# A minibinder against a Terrabacteria nitroreductase

The surface that the binder covers on this nitroreductase, from the Terrabacteria group, is built from loops rich in arginine and aromatic side chains. The binder has 66 residues, forming three helices and a short C-terminal tail. All structures and binding effects described here are predictions, as none of these binders was made or tested.

Target sequence: MNFLSMTKARYSVRKFSADPVEPERLDRILEAARNAPTAHNNQPQRIFVMQSPEALAIVDACTRGRFGAPVVLILCYDANESWKRKDGYDSGEVDLGIIGTHIMFEAVEQGLGTCWIAMFKPEEVRLRLSLPDHINPIAMMPIGHPAPDAEPYQFHDQRRLLADTVIRK

Starting binder: GRLSAEESAELIAEMREDARERQRRFGVTDDDAADAMFDDAVRWFARQNGDDDDPELLALLFYGFN

Predicted complex (target, then binder):
């Protein structure tokens, strides 16, 4: 599948099979994350791979949005390492957004689904993982085989016209 | 935390109003039509999640990334 077709095919999976994710597929996803660009090449990402029953119980305490996935990534950045522009801009969240899209598309290539979860309890994550104050959790990302009856939400294909979002100068 | 019945009703009403605003961006200006689309989305999501109609779970769909 070419990349443009992949950008149409990727969707947020909200119903997962309990089948385990093959370790080599997860390794390729994490390698794609490692290859993502980051500001000044600072690589401030801290990715927690939640797979054990104990780890998944932590996820379930922090969000309703695991959707049965056997693996969840918790995407964090280290604010001591993220690039800071002189006007106060911090690139950490943008870096993790870029990393997260690399994860999403490698998952599609591996035949897996993902969902970017912003609705979680960040203070519960900090408590349960004993995170220092400079480690900022910004998303959880369930990963797994989509359930056989999983389907995109009806608004997945509802896209604004290109002319509405692209300004040509 | 768990929502009270009042908080649940408030969350559902907020989602419905937000859904109307969203649909106007796509040319759906009839609130009854937007509400029908919202109701369809609620039914779809319940089927995906074992017929769980918890408003906090529904919010993951409505304010989530697609």
């Amino acid at each position: 599948m070419n990349f443009l077709s992949m950008t149409k095919a990727r969707y947020s999976v909200r119903k997962f099979s309990a089948d385990p994710v093959e370790p080599e597929r997860l390794d390729r996803i994490l390698e794609a994350a490692r290859n993502a660009p980051t500001a000044h090449n600072n690589q401030p990402q801290r990715i927690f791979v939640m797979q054990s029953p104990e780890a998944l119980a932590i996820v379930d305490a922090c969000t309703r949005g695991r959707f049965g996935a056997p693996v969840v990534l918790i995407l964090c950045y280290d604010a001591n390492e993220s690039w800071k522009r002189k006007d106060g801009y911090d690139s950490g969240e943008v870096d993790l957004g870029i990393i997260g899209t690399h994860i999403m598309f490698e998952a599609v290539e591996q035949g897996l689904g993902t969902c970017w979860i912003a609705m979680f309890k960040p203070e519960e994550v900090r408590l349960r993982l004993s995170l220092p104050d400079h480690i900022n959790p910004i998303a959880m990302m369930p990963i797994g085989h989509p359930a056989p009856d999983a389907e995109p939400y009806q608004f997945h294909d509802q896209r604004r016209l290109l002319a509405d979002t692209v300004i040509r100068k | 935390g768990r929502l009270s019945a009042e908080e649940s009703a408030e969350l559902i009403a907020e989602m419905r109003e937000d859904a109307r605003e969203r649909q106007r961006r796509f040319g759906v200006t009839d609130d009854d039509a937007a509400d029908a689309m919202f109701d369809d989305a609620v039914r779809w999501f319940a089927r995906q999640n074992g017929d769980d109609d918890d408003p906090e779970l529904l919010a993951l769909l409505f304010y989530g990334f697609n």

Each variant is compared with the parent sequence, the most favorable design up to that point. Substitutions always refer to the binder.

## Beside target R14 and F155

With N49→Q, in the second helix, the modelled interface is essentially unchanged. The asparagine only grazes target R14 and F67, whereas the longer glutamine hydrogen-bonds to the R14 backbone and rests against F67. These contacts bring no clear advantage, and the parent stays.

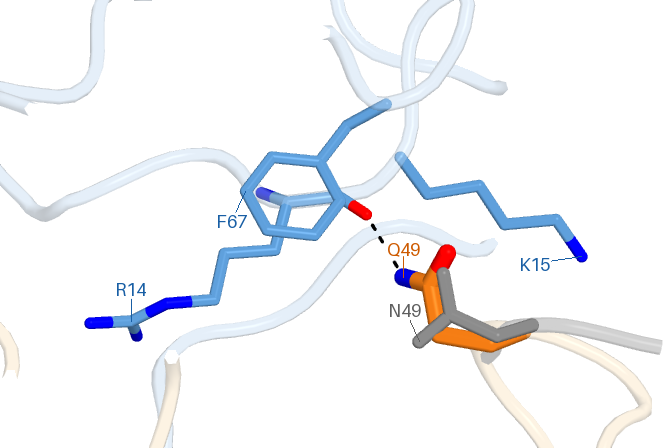
N49→Q beside target R14, K15 and F67, with the old side chain gray, the new one orange and target residues blue. The close-ups each come from a single predicted structure, whose polar contacts are dashed; only those that persist from model to model count as bonds in the text.

R22→D, in the first helix, also leaves the modelled interface much as it was. The arginine lies against target F155, while the short aspartate makes no lasting contact. Elsewhere, binder E56 gains a salt bridge to target R64.

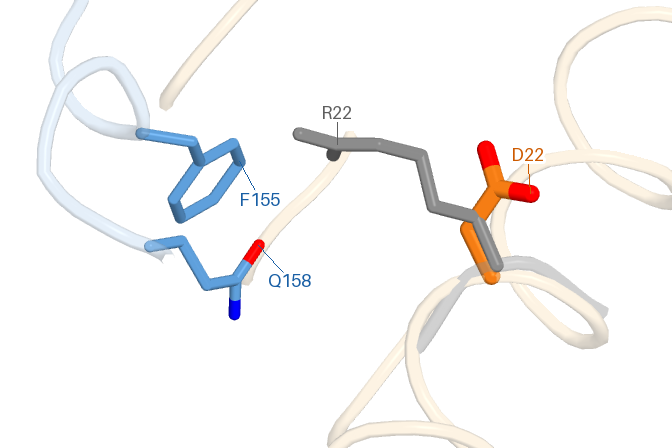
R22→D near target F155 and Q158.

R22→L is similarly neutral in the model. Leucine loses the contact with target F155 despite being hydrophobic, which suggests that the arginine contributes little there. Neither replacement is kept.

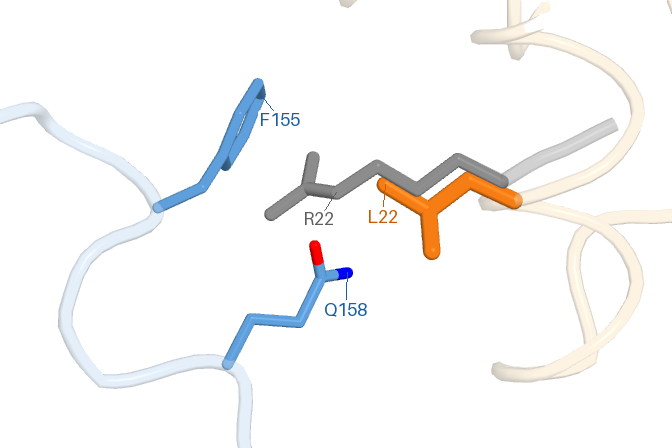
R22→L near target F155 and Q158.

## The third helix and the tail

L61→Y + F65→Y, in the third helix and tail respectively, makes little difference to the modelled interface. Y61 retains the leucine's contacts with target R14 and Y153 and reaches F67, which binder F45 releases. Y65 still touches target W116 and bonds to S12 and R14 through its backbone, which any side chain could in principle allow. The pair is dropped.

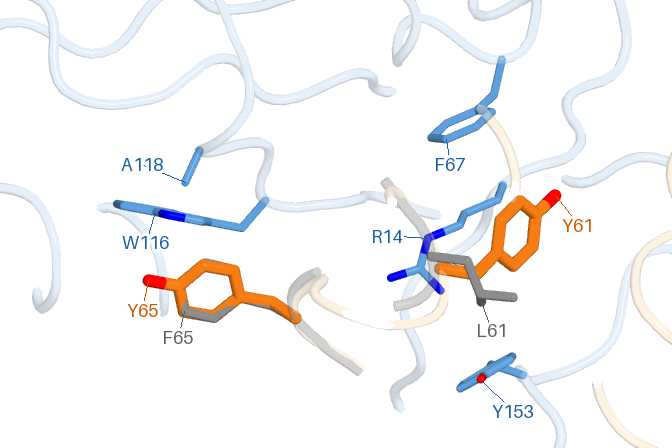
L61→Y + F65→Y among target R14, F67, W116 and Y153.

The modelled interface again holds steady with L60→M + L61→Y + F65→H. The flexible M60 stays against target R64 and M119 but trades F67 for I117. Y61 and H65 reproduce the original contacts, so this region appears to tolerate different rings. The parent is retained.

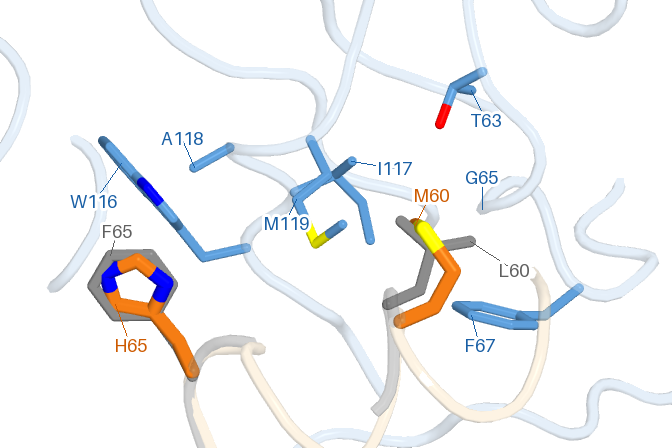
L60→M and F65→H near target F67, W116, I117 and M119.

Under F26→V + L57→F + A59→D, the modelled interface deteriorates severely, and the binder can no longer be placed reliably. In the parent, first-helix F26 covers target Q158, R159 and R160, while third-helix L57 and A59 meet R64 and M119. Losing a broad ring, adding bulk or placing a charge against methionine could each be responsible.

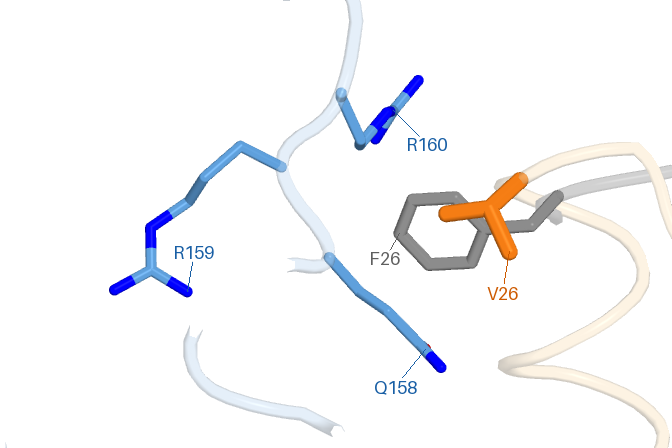
F26→V beside target Q158, R159 and R160.

## The second helix and its neighbors

With R22→Q + N49→Q + F62→V, the modelled interface improves, and this variant becomes the parent sequence. Q49 again bonds to the target R14 backbone and meets F67. Q22 only brushes target F155, and position 62, in the third helix, has no stable target contact before or after. Binder F45 also gains contact with R14. Since N49→Q was neutral alone, the benefit apparently requires at least one of its partners.

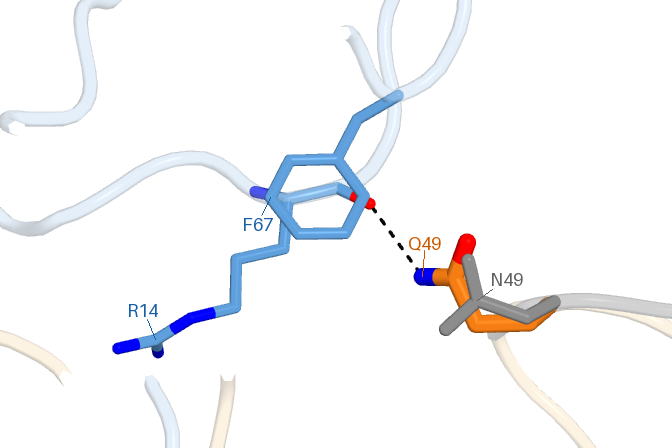
N49→Q with target R14 and F67.

A41→M, in the second helix, has no appreciable effect on the modelled interface and is not kept. Methionine extends the alanine's contact with target Y153 to F155. However, binder M37 leaves F155 and N66 loses its bonds to target S12, perhaps cancelling the gain.

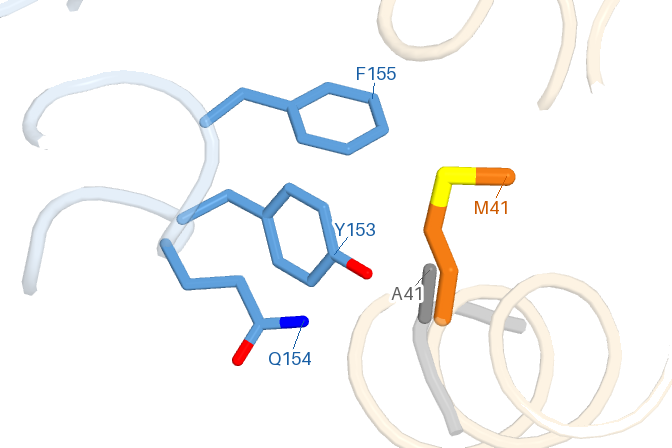
A41→M against target Y153, Q154 and F155.

After A59→T + N66→L, the modelled interface remains comparable, so the parent stands. Threonine loosens the contact with target M119. The terminal leucine gives up hydrogen bonds to target R10, R14 and H156, but keeps a backbone bond to S12 and settles among Y153, F155 and H156. Nonpolar contact may compensate for the lost bonds.

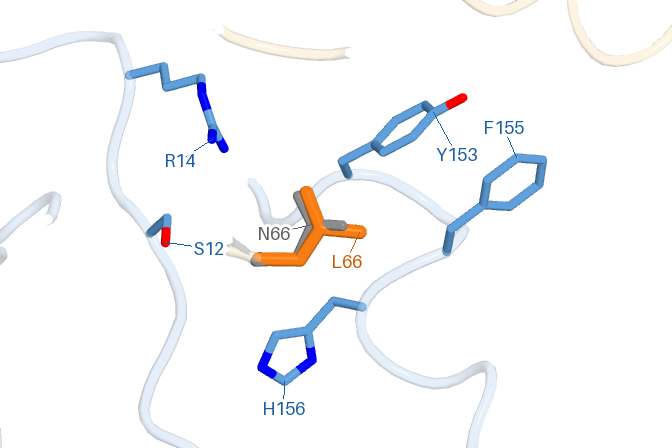
N66→L among target S12, R14, Y153, F155 and H156.

The modelled interface deteriorates with Q48→K + Q49→M, both in the second helix. K48 replaces a hydrogen bond to the target D149 backbone with a salt bridge to E151. M49, lacking an amide, loses the bond to the target R14 backbone and leaves F67, while binder F45 releases both residues. The salt bridge seems a poor exchange, and the glutamines stay.

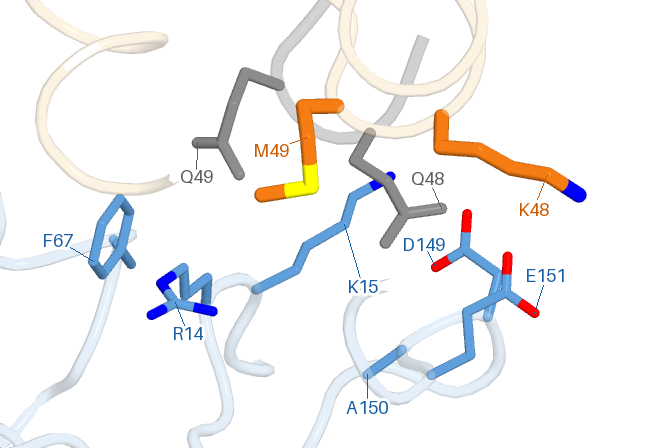
Q48→K + Q49→M near target R14, F67, D149 and E151.

## The first helix

A19→F improves the modelled interface and is carried forward. Alanine has no persistent target contact, whereas phenylalanine reaches target F155. Nearby, binder N66 takes over from A41 against Y153. As this substitution is made alone, the gain belongs to it, probably because the new ring buries aromatic surface.

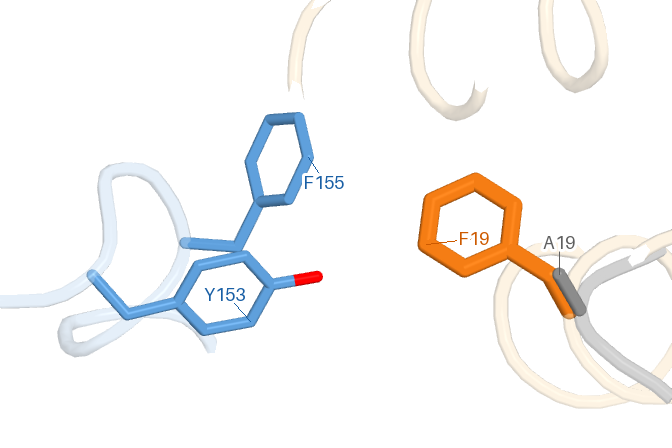
A19→F facing target Y153 and F155.

For F26→Y, the modelled interface neither improves nor deteriorates appreciably. Both rings lie along target Q158, R159 and R160, and the added hydroxyl finds no hydrogen bond to the target. The shared flat ring probably does the work, and phenylalanine remains.

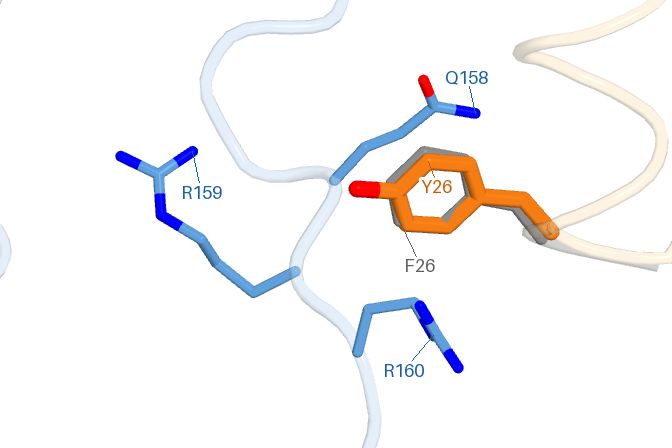
F26→Y along target Q158, R159 and R160.

## Contacts along the helices

A59→L + L61→K, both in the third helix, causes the modelled interface to deteriorate sharply and is discarded. L59 still meets target M119, but K61 loses Y153 and brings a positive charge beside R14. Charge repulsion is a plausible cause, although crowding by the larger L59 cannot be excluded.

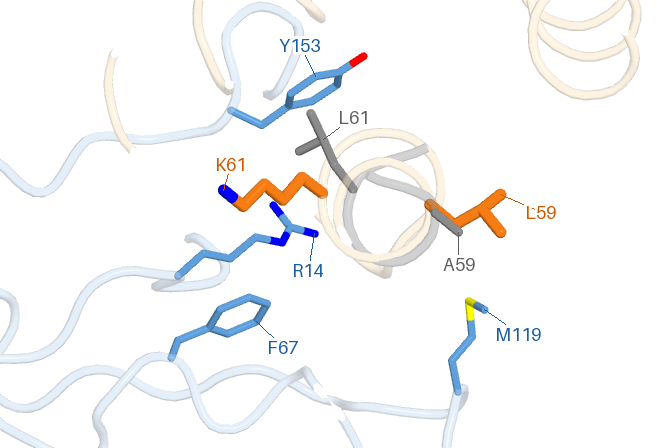
A59→L + L61→K near target R14, F67, M119 and Y153.

With D40→E + L60→F + F65→L, the modelled interface deteriorates, and the parent stays. E40, in the second helix, preserves a hydrogen bond to target Q154, and L65 preserves the tail's contacts. F60 adds target I117, M119 and a backbone bond to R14, yet binder F45 loses R14 and F67, and L61 loses R14. The larger ring may displace its neighbors, though its effect is not isolated.

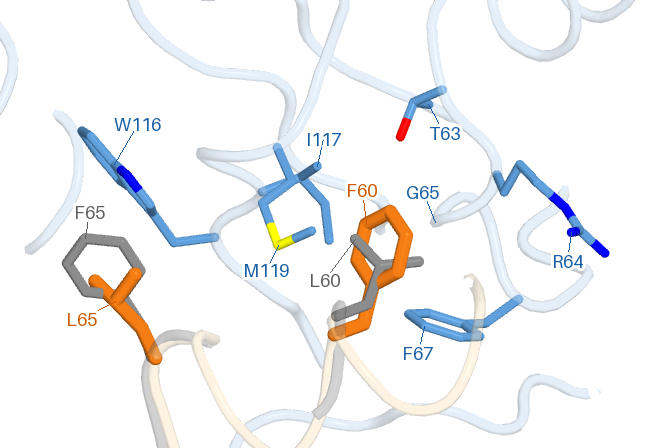
L60→F and F65→L among target R64, F67, W116, I117 and M119.

W44→V + Y63→W yields a modelled interface that improves, making this the new parent sequence. In the second helix, valine surrenders the tryptophan's hydrogen bond to target E151 and its contacts along E151 to Y153, only skimming E151 and Q154. In the third, W63 meets target M119 as tyrosine did, and the L60 backbone gains a bond to R14. The larger ring may cover methionine better, but the contacts do not clearly explain the gain.

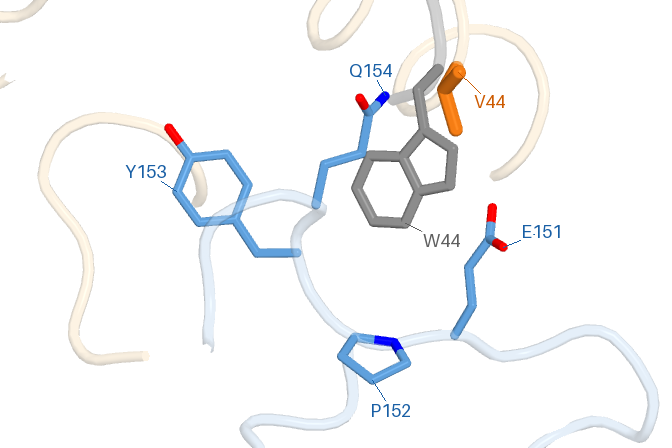
W44→V beside target E151, P152, Y153 and Q154.

Q23→R + Q48→L makes the modelled interface deteriorate steeply and is rejected. R23, in the first helix, keeps the hydrogen bond to target Q158 and adds contact with F155, but binder F26 loses R159. L48 cannot maintain the side-chain bond to target D149, although its backbone bonds to K15. Either that loss or extra positive charge near the target's arginines could be costly.

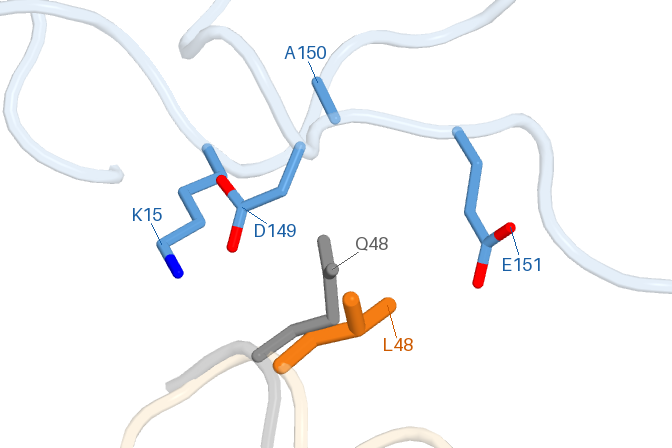
Q48→L near target K15, D149, A150 and E151.

The modelled interface deteriorates greatly with M37→W + L61→Y + F65→I, which is not adopted. Each residue keeps its partners: second-helix W37 meets target F155, Y61 meets R14 and Y153, and I65 meets W116, S12 and R14. Elsewhere, binder D52 loses its salt bridge to target R64, while E56 gains one. Y61 was tolerated in an earlier parent, so suspicion falls on the bulky W37 or the branched I65, without the contacts deciding between them.

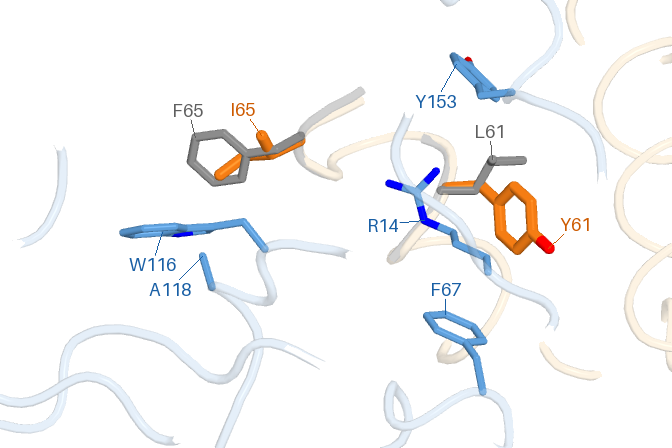
L61→Y and F65→I among target R14, F67, W116 and Y153.

## The interface as a whole

The best design carries A19→F + R22→Q + W44→V + N49→Q + F62→V + Y63→W. Its modelled interface is confidently placed and improves greatly on the starting one.

Final binder: GRLSAEESAELIAEMREDFREQQRRFGVTDDDAADAMFDDAVRVFARQQGDDDDPELLALLVWGFN

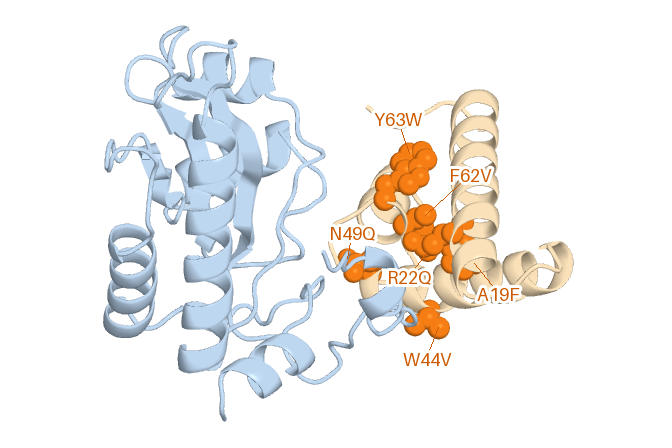
The final complex, with the target pale blue, the binder pale orange and the substituted side chains as orange spheres.

The predictions favor nonpolar cover for the target's loops. The clearest case is binder F19 against target F155, alongside M37. Phenylalanine or tyrosine suits binder position 26 along target Q158 to R160. Binder F45, L60 and L61 cover the patch around target R14 and F67, and W63 meets M119. The tail bonds through its backbone to target S12 and R14, and appears to prefer a ring at position 65, beside W116.

Polar anchors complete the predicted interface. Binder Q23 and D40 bond to target Q158 and Q154, Q48 and Q49 bond to the target backbone, and D52 and D54 pair with target R64. Binder position 22 is permissive, and position 44 need not be large.

The predictions disfavor variants that replace the glutamines at binder positions 48 and 49, put lysine at 61, shrink F26, remove the ring at 65, or add much bulk at 37, 59 or 60. These cautions are tentative, because each comes from substitutions made in combination.